Student: The target is secondary thiamine-phosphate synthase enzyme: MHETIYVDTPKGDSLTLITEQVQEVVRDNGIQSGICFLIVPHTTAAITINSYLDPETAQDIVNDVRRLVPTRTDFHHIFDTPADAAGHIKASLIGNNETVLIEEGNLVLGDSQGLFFYDFDGPRRRKVLVKIVKG

The starting nanobody, numbered sequentially along its chain, is: EVQLVESGGGLVQAGGSLRLSCAASGSISKYTPMGWYRQAPGKQRVVVASIYSFGRKTYSNSVKGRFTISRDNAKNTVYLQMNSLKPEDTAVYYCWLPNETVDYYWGQGTQVTVSS

In silico complex, binder last:
């Protein structure tokens, strides 16, 4: 059994802090110890862990990932726009899952770490699947 | 849109205490952290403390044991209790919160001056 978190994303590429939503799932399920698996079931979105304390870090990530995979007209993707084709590539580079330990009812994260949903084709209402294995 | 109103700054002698407050108004997600940054003259703005709505707190090493962050989620207000103040704590203190994306809101800042 898994829980589902919904994330409403703005236009374009974006990072959305979801740490508190995931912590709420852990708390509401009464989990004290275990493993939290986070899965993004979308081909143009991803999930990552990075600094939430420095807003410029998030902006740098979005800008530099866009620079690494710019929108191009020579993609072989035939069903949608060049922006969508770039989104598939960026989602593959960043990855669609994360794993976080749970101890004493809390996600185990470093002091600067937050969980971010990373969308490459906003605006969208996106999903994150949350699976917790007790242990 | 969010507005942040800071208060509680001032002049205090070394070893003294101050309590900063920041009230946030407007459309605020219950899933947002809040926090404090400071900027000393000639230096970059650096984190002092932050707090998630579920209570997890983070402090810079320079203030651990001396400062306490807390929040009242019903009032959308974050507090910074500053004890055992030192001259190096002299700075403009900024209240901070992100919106749900990378676009961040800042207060106007409140001056804290610690005399020796």

Tutor: All structures and binding outcomes here are computed, not measured.

Student: Is binding better after swapping the binder's arginine 56 to tyrosine, valine 102 to phenylalanine and tyrosine 104 to valine?

Tutor: No, it's predicted to be far worse, so the start remains our reference. There, Arg56 forms a salt bridge with target Asp111, while Val102 and Tyr104 rest against target Leu15, Ala58 and Pro55. The mutant can't be placed reliably, so no single swap takes the blame.

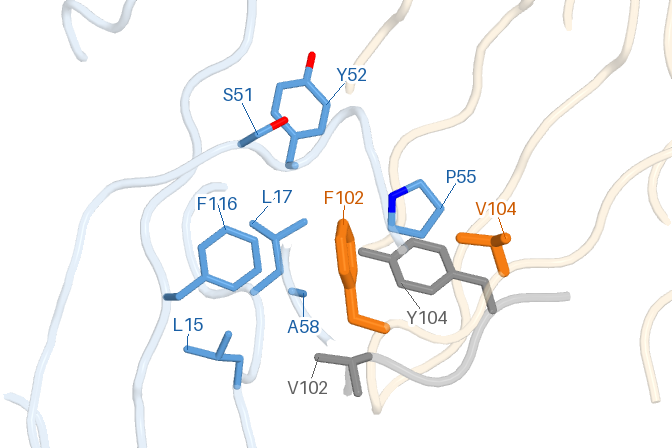
Valine 102 to phenylalanine and tyrosine 104 to valine, old side chains gray and new orange, with target residues including Leu15 and Pro55 blue. Dashes in these pictures mark polar contacts in a single prediction; the text goes by what most predictions agree on, which may be fewer bonds.

Student: Is the glutamate 100 to alanine mutant a stronger binder?

Tutor: Yes, predicted stronger, and it becomes the reference. Both residues only graze target Leu15 and Thr16, but neighboring binder Thr101 gains a hydrogen bond to target Leu15's backbone. Removing a charge may help this CDR3 loop settle against a largely nonpolar strand.

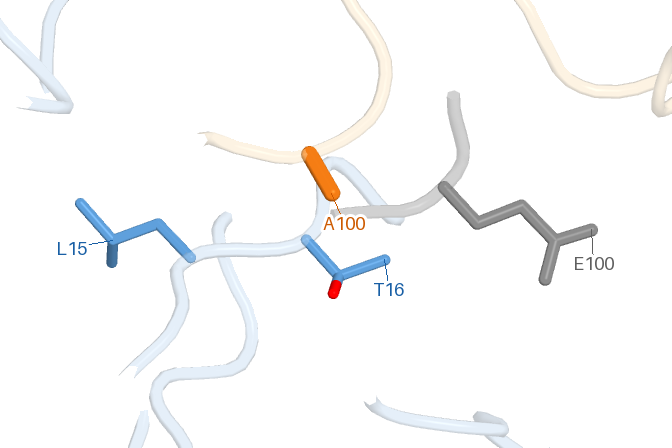
Glutamate 100 to alanine near target Leu15 and Thr16, with the old binder overlaid on the new pose.

Student: Does proline 33 to valine retain, exceed or fall short of the reference's binding?

Tutor: It falls short in the prediction. Pro33 lies against target Leu17 and Tyr52. Valine gains a backbone hydrogen bond to target Glu20 but loses Leu17, suggesting that proline's shape or rigidity matters more.

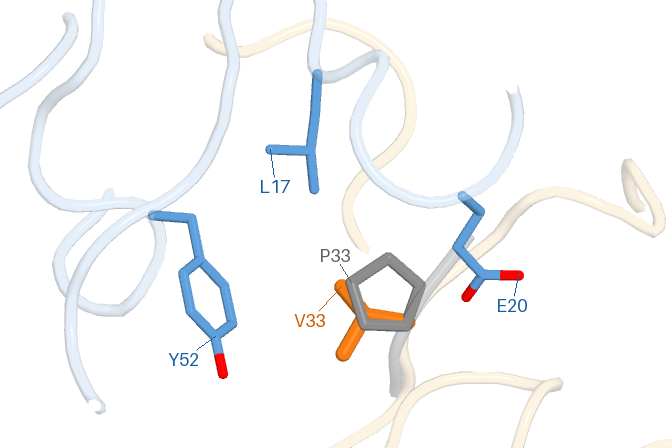
Proline 33 to valine, with target Leu17, Glu20 and Tyr52.

Student: Do phenylalanine 54 to leucine, threonine 58 to valine and proline 98 to leucine improve binding?

Tutor: Yes, predicted binding goes up, and all three carry forward. Phe54 meets target Glu20 and Gln23; Leu54 meets Glu20 and Glu24, adding a backbone hydrogen bond to Glu20. Val58 still touches target Asp111, without threonine's hydrogen bond. Leu98 reaches target Tyr52, whereas proline only brushes target Leu17. The credit can't be divided.

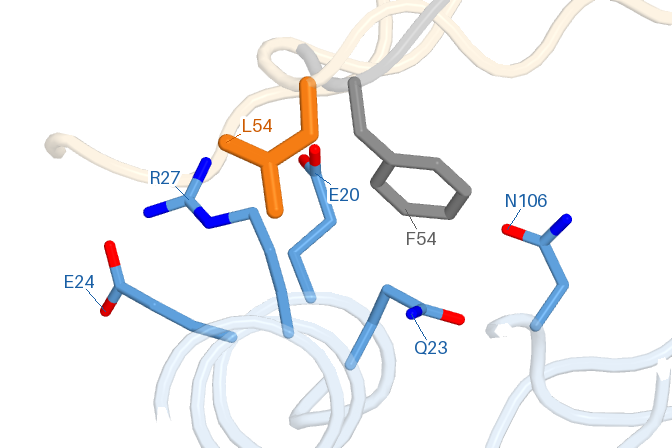
Phenylalanine 54 to leucine, with target Glu20, Gln23 and Glu24.

Student: Is binding better after proline 33 to leucine, valine 102 to isoleucine and tyrosine 104 to glutamine, or not?

Tutor: It's computed to be worse. Leu33 loses target Leu17, Ile102 trades target Leu15 for Ala58, and Gln104 lacks tyrosine's hydrogen bond to target Tyr52's backbone. Any of these could contribute.

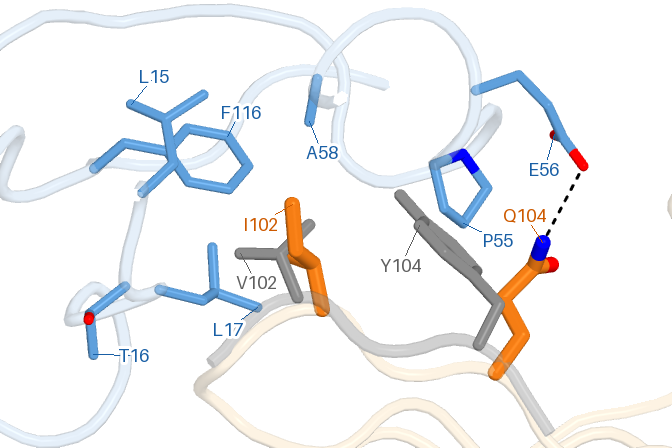
Valine 102 to isoleucine and tyrosine 104 to glutamine, with target Leu15, Pro55, Ala58 and Phe116.

Student: Is the binder's tyrosine 52 to tryptophan mutant stronger?

Tutor: Yes, predicted far stronger, making it the new reference. Tryptophan keeps the contacts with target Thr19, Glu20 and Tyr52, reaches target Leu17 and hydrogen-bonds to target Tyr52. Its larger ring probably fills this space better while offering an NH donor.

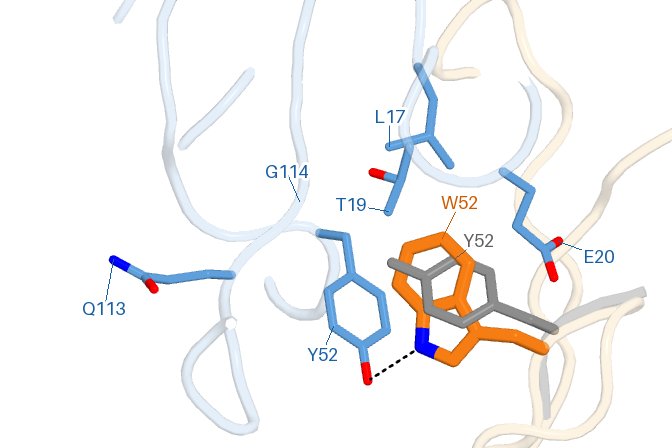
Binder tyrosine 52 to tryptophan, with target Leu17, Thr19, Glu20 and Tyr52.

Student: How do tyrosine 31 to arginine, leucine 98 to isoleucine and tyrosine 104 to aspartate compare with the reference?

Tutor: Modelled binding falls far short. Arg31 forms a salt bridge with target Glu24 but loses target Gln21, Ile98 loses target Leu17, and Asp104 lets go of target Tyr52 and hardly reaches Pro55. The new charge pair apparently can't repay the lost packing.

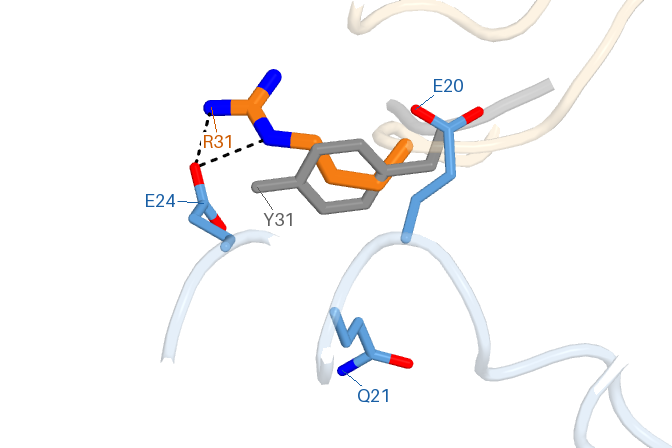
Tyrosine 31 to arginine, with target Glu20, Gln21 and Glu24.

Student: Does serine 53 to threonine make it bind better?

Tutor: No, predicted binding stays about the same, so serine stays. Both hydrogen-bond to target Glu20 through backbone and hydroxyl, and the extra methyl seems to add nothing.

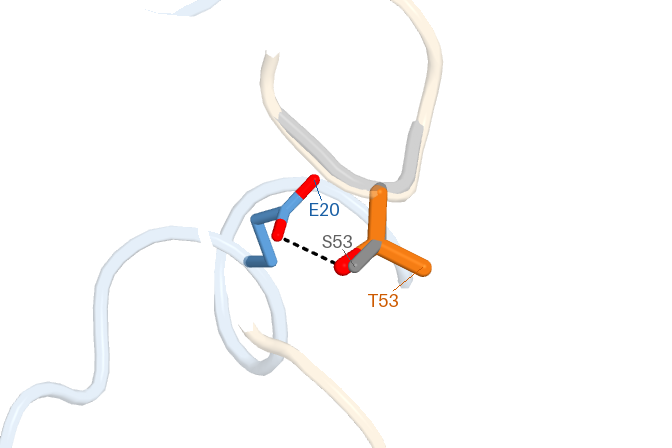
Serine 53 to threonine, with target Glu20.

Student: Is binding better after leucine 54 to lysine, or not?

Tutor: It's predicted to be far worse. The backbone hydrogen bond to target Glu20 survives, but leucine's packing against the target helix at Glu20, Gln23 and Glu24 disappears. Although acidic, this patch seems to prefer a nonpolar partner for the carbon stems of its side chains.

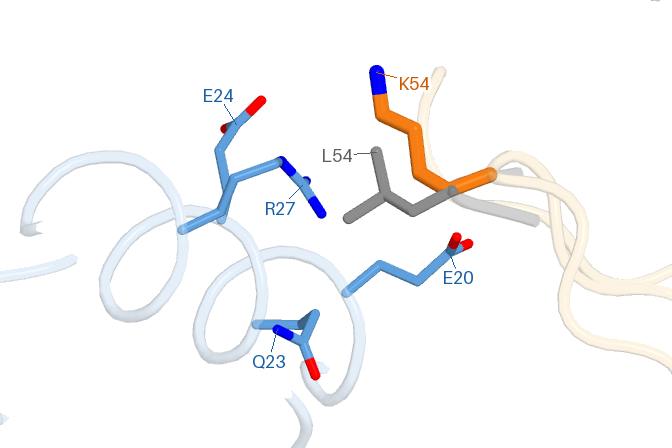
Leucine 54 to lysine, with target Glu20, Gln23, Glu24 and Arg27.

Student: Is the mutant with serine 50 to phenylalanine, arginine 56 to glutamine and alanine 100 to glycine stronger?

Tutor: No, it's predicted to be far weaker, with no trustworthy placement. In the reference, Ser50 hydrogen-bonds to target Tyr52, Arg56 to the target backbone at Leu109 and Gly110, and Ala100 pairs backbones with target Leu17. Phenylalanine might crowd the site and glycine loosen the loop, but the cause is unresolved.

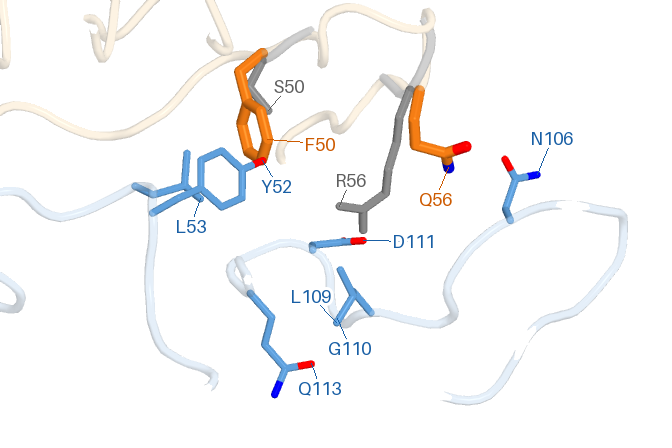
Arginine 56 to glutamine and serine 50 to phenylalanine, overlaid on the earlier pose, with target Tyr52, Leu109 and Gly110.

Student: Do tyrosine 31 to phenylalanine, leucine 54 to tyrosine and tyrosine 104 to arginine retain, exceed or fall short of the reference's binding?

Tutor: They fall short, as modelled. Phe31 lacks the hydroxyl that bonds to target Glu24, and Tyr54 also loses contact with that glutamate. Arg104 keeps the hydrogen bond to target Tyr52's backbone but no longer packs against that residue. Their separate costs are unknown.

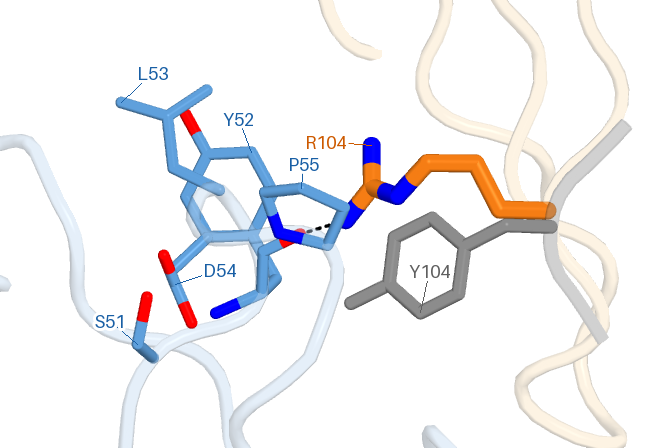
Tyrosine 104 to arginine, with target Tyr52, Asp54 and Pro55.

Student: Does arginine 56 to lysine improve binding?

Tutor: No, expected binding is about the same, and arginine stays. Lysine only skims target Leu109 and Gly110, so arginine's hydrogen bonds there appear dispensable, at least while the positive charge remains.

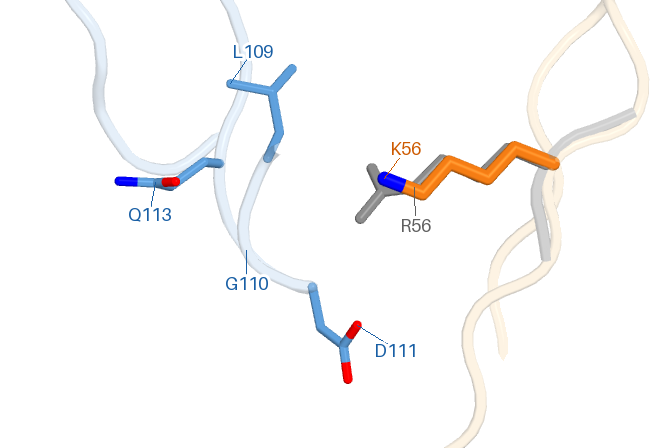
Arginine 56 to lysine, with target Leu109, Gly110 and Asp111.

Student: Is binding better after threonine 32 to valine, alanine 100 to serine and tyrosine 104 to histidine?

Tutor: No, it's predicted to be worse. Binder position 32 hardly meets the target either way. Ser100 touches target Thr16 while the backbone pairing with target Leu17 passes to binder Asn99, and His104 finds no lasting contact. The rearranged loop or the missing tyrosine could be responsible.

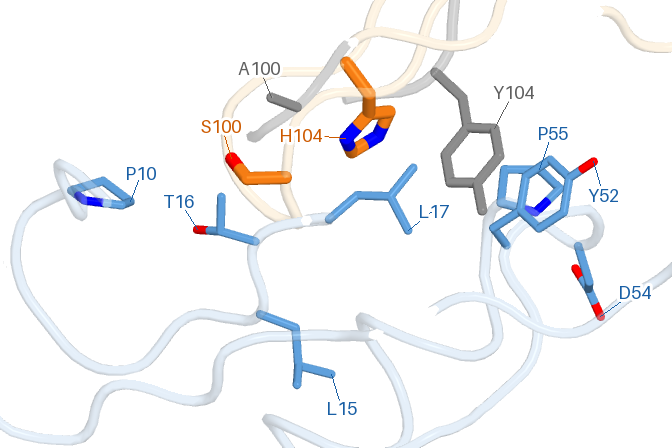
Tyrosine 104 to histidine and alanine 100 to serine, with target Thr16, Leu17, Tyr52 and Pro55.

Student: Is the leucine 54 to asparagine mutant a stronger binder?

Tutor: No, it's computed to be far weaker. Like lysine, asparagine keeps the backbone bond to target Glu20 but loses the helix packing. Since asparagine is neutral, lost nonpolar contact is a likelier shared cause than charge.

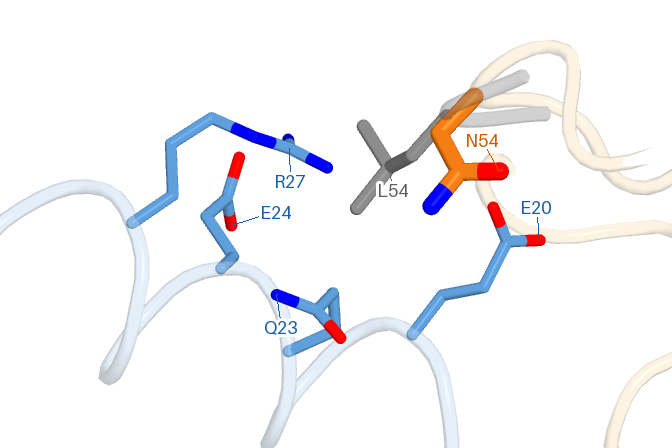
Leucine 54 to asparagine, with target Glu20, Gln23 and Glu24.

Student: Does leucine 98 to tyrosine retain, exceed or fall short of the reference's binding?

Tutor: Predicted binding falls short. Tyrosine keeps target Leu17 and Tyr52 and adds Phe116, while binder Val102 loses target Thr16 and Phe116. The bigger ring may displace its neighbor, but the loop also gains hydrogen bonds, so the contacts don't fully explain this.

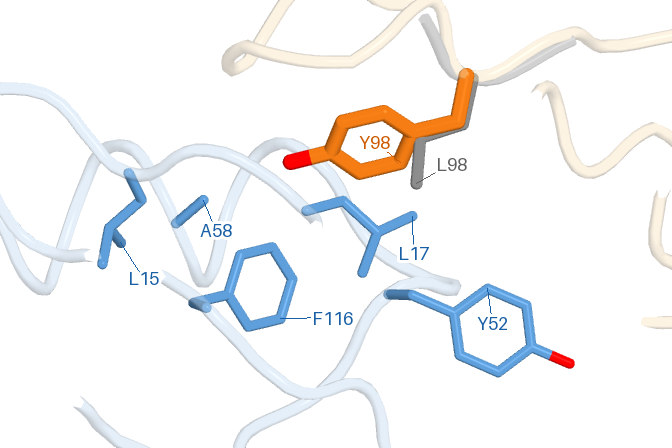
Leucine 98 to tyrosine, with target Leu17, Tyr52 and Phe116.

Student: Does leucine 98 to asparagine make it bind better?

Tutor: No, it's predicted to bind worse. Asparagine hydrogen-bonds to target Tyr52's backbone but gives up leucine's packing against target Leu17 and Tyr52. A small polar group probably covers this greasy patch poorly.

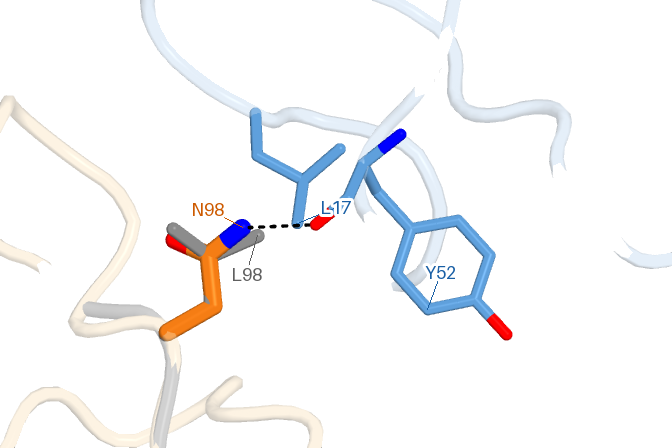
Leucine 98 to asparagine, with target Leu17 and Tyr52.

Student: Which design comes out best overall?

Tutor: The one carrying tyrosine 52 to tryptophan, phenylalanine 54 to leucine, threonine 58 to valine, proline 98 to leucine and glutamate 100 to alanine. It's predicted to bind far better than the start, with a confidently modelled interface: EVQLVESGGGLVQAGGSLRLSCAASGSISKYTPMGWYRQAPGKQRVVVASIWSLGRKVYSNSVKGRFTISRDNAKNTVYLQMNSLKPEDTAVYYCWLLNATVDYYWGQGTQVTVSS

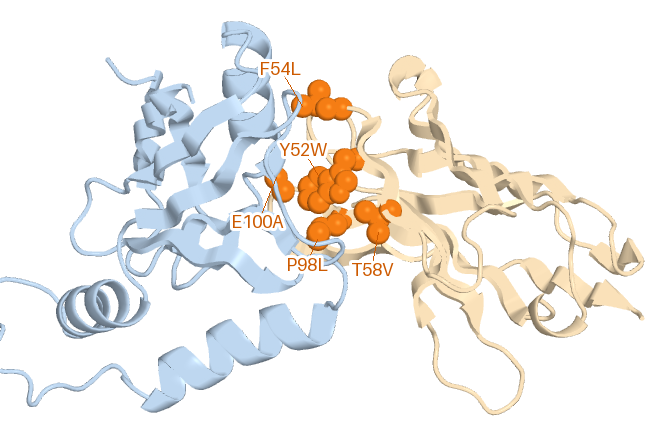
The final complex, target pale blue and binder pale orange, with side chains that differ from the start as orange spheres.

Student: What does this target want from a binder?

Tutor: The predictions favor snug nonpolar cover over target Leu17 and Tyr52, supplied by binder Trp52, Pro33 and Leu98. Along the target helix from Glu20 to Glu24, they favor leucine at binder position 54 and accept serine or threonine at 53. Small, neutral Ala100 suits the target's strand, and binder position 56 takes arginine or lysine. The binder's Tyr31, Ser50, Val102 and Tyr104 look worth keeping, though they change only alongside other swaps.

The predictions argue against lysine or asparagine at binder position 54, a bulky ring or small polar group at 98, glutamate at 100, and replacing Pro33. Here, a new hydrogen bond or salt bridge seldom seems to make up for lost packing.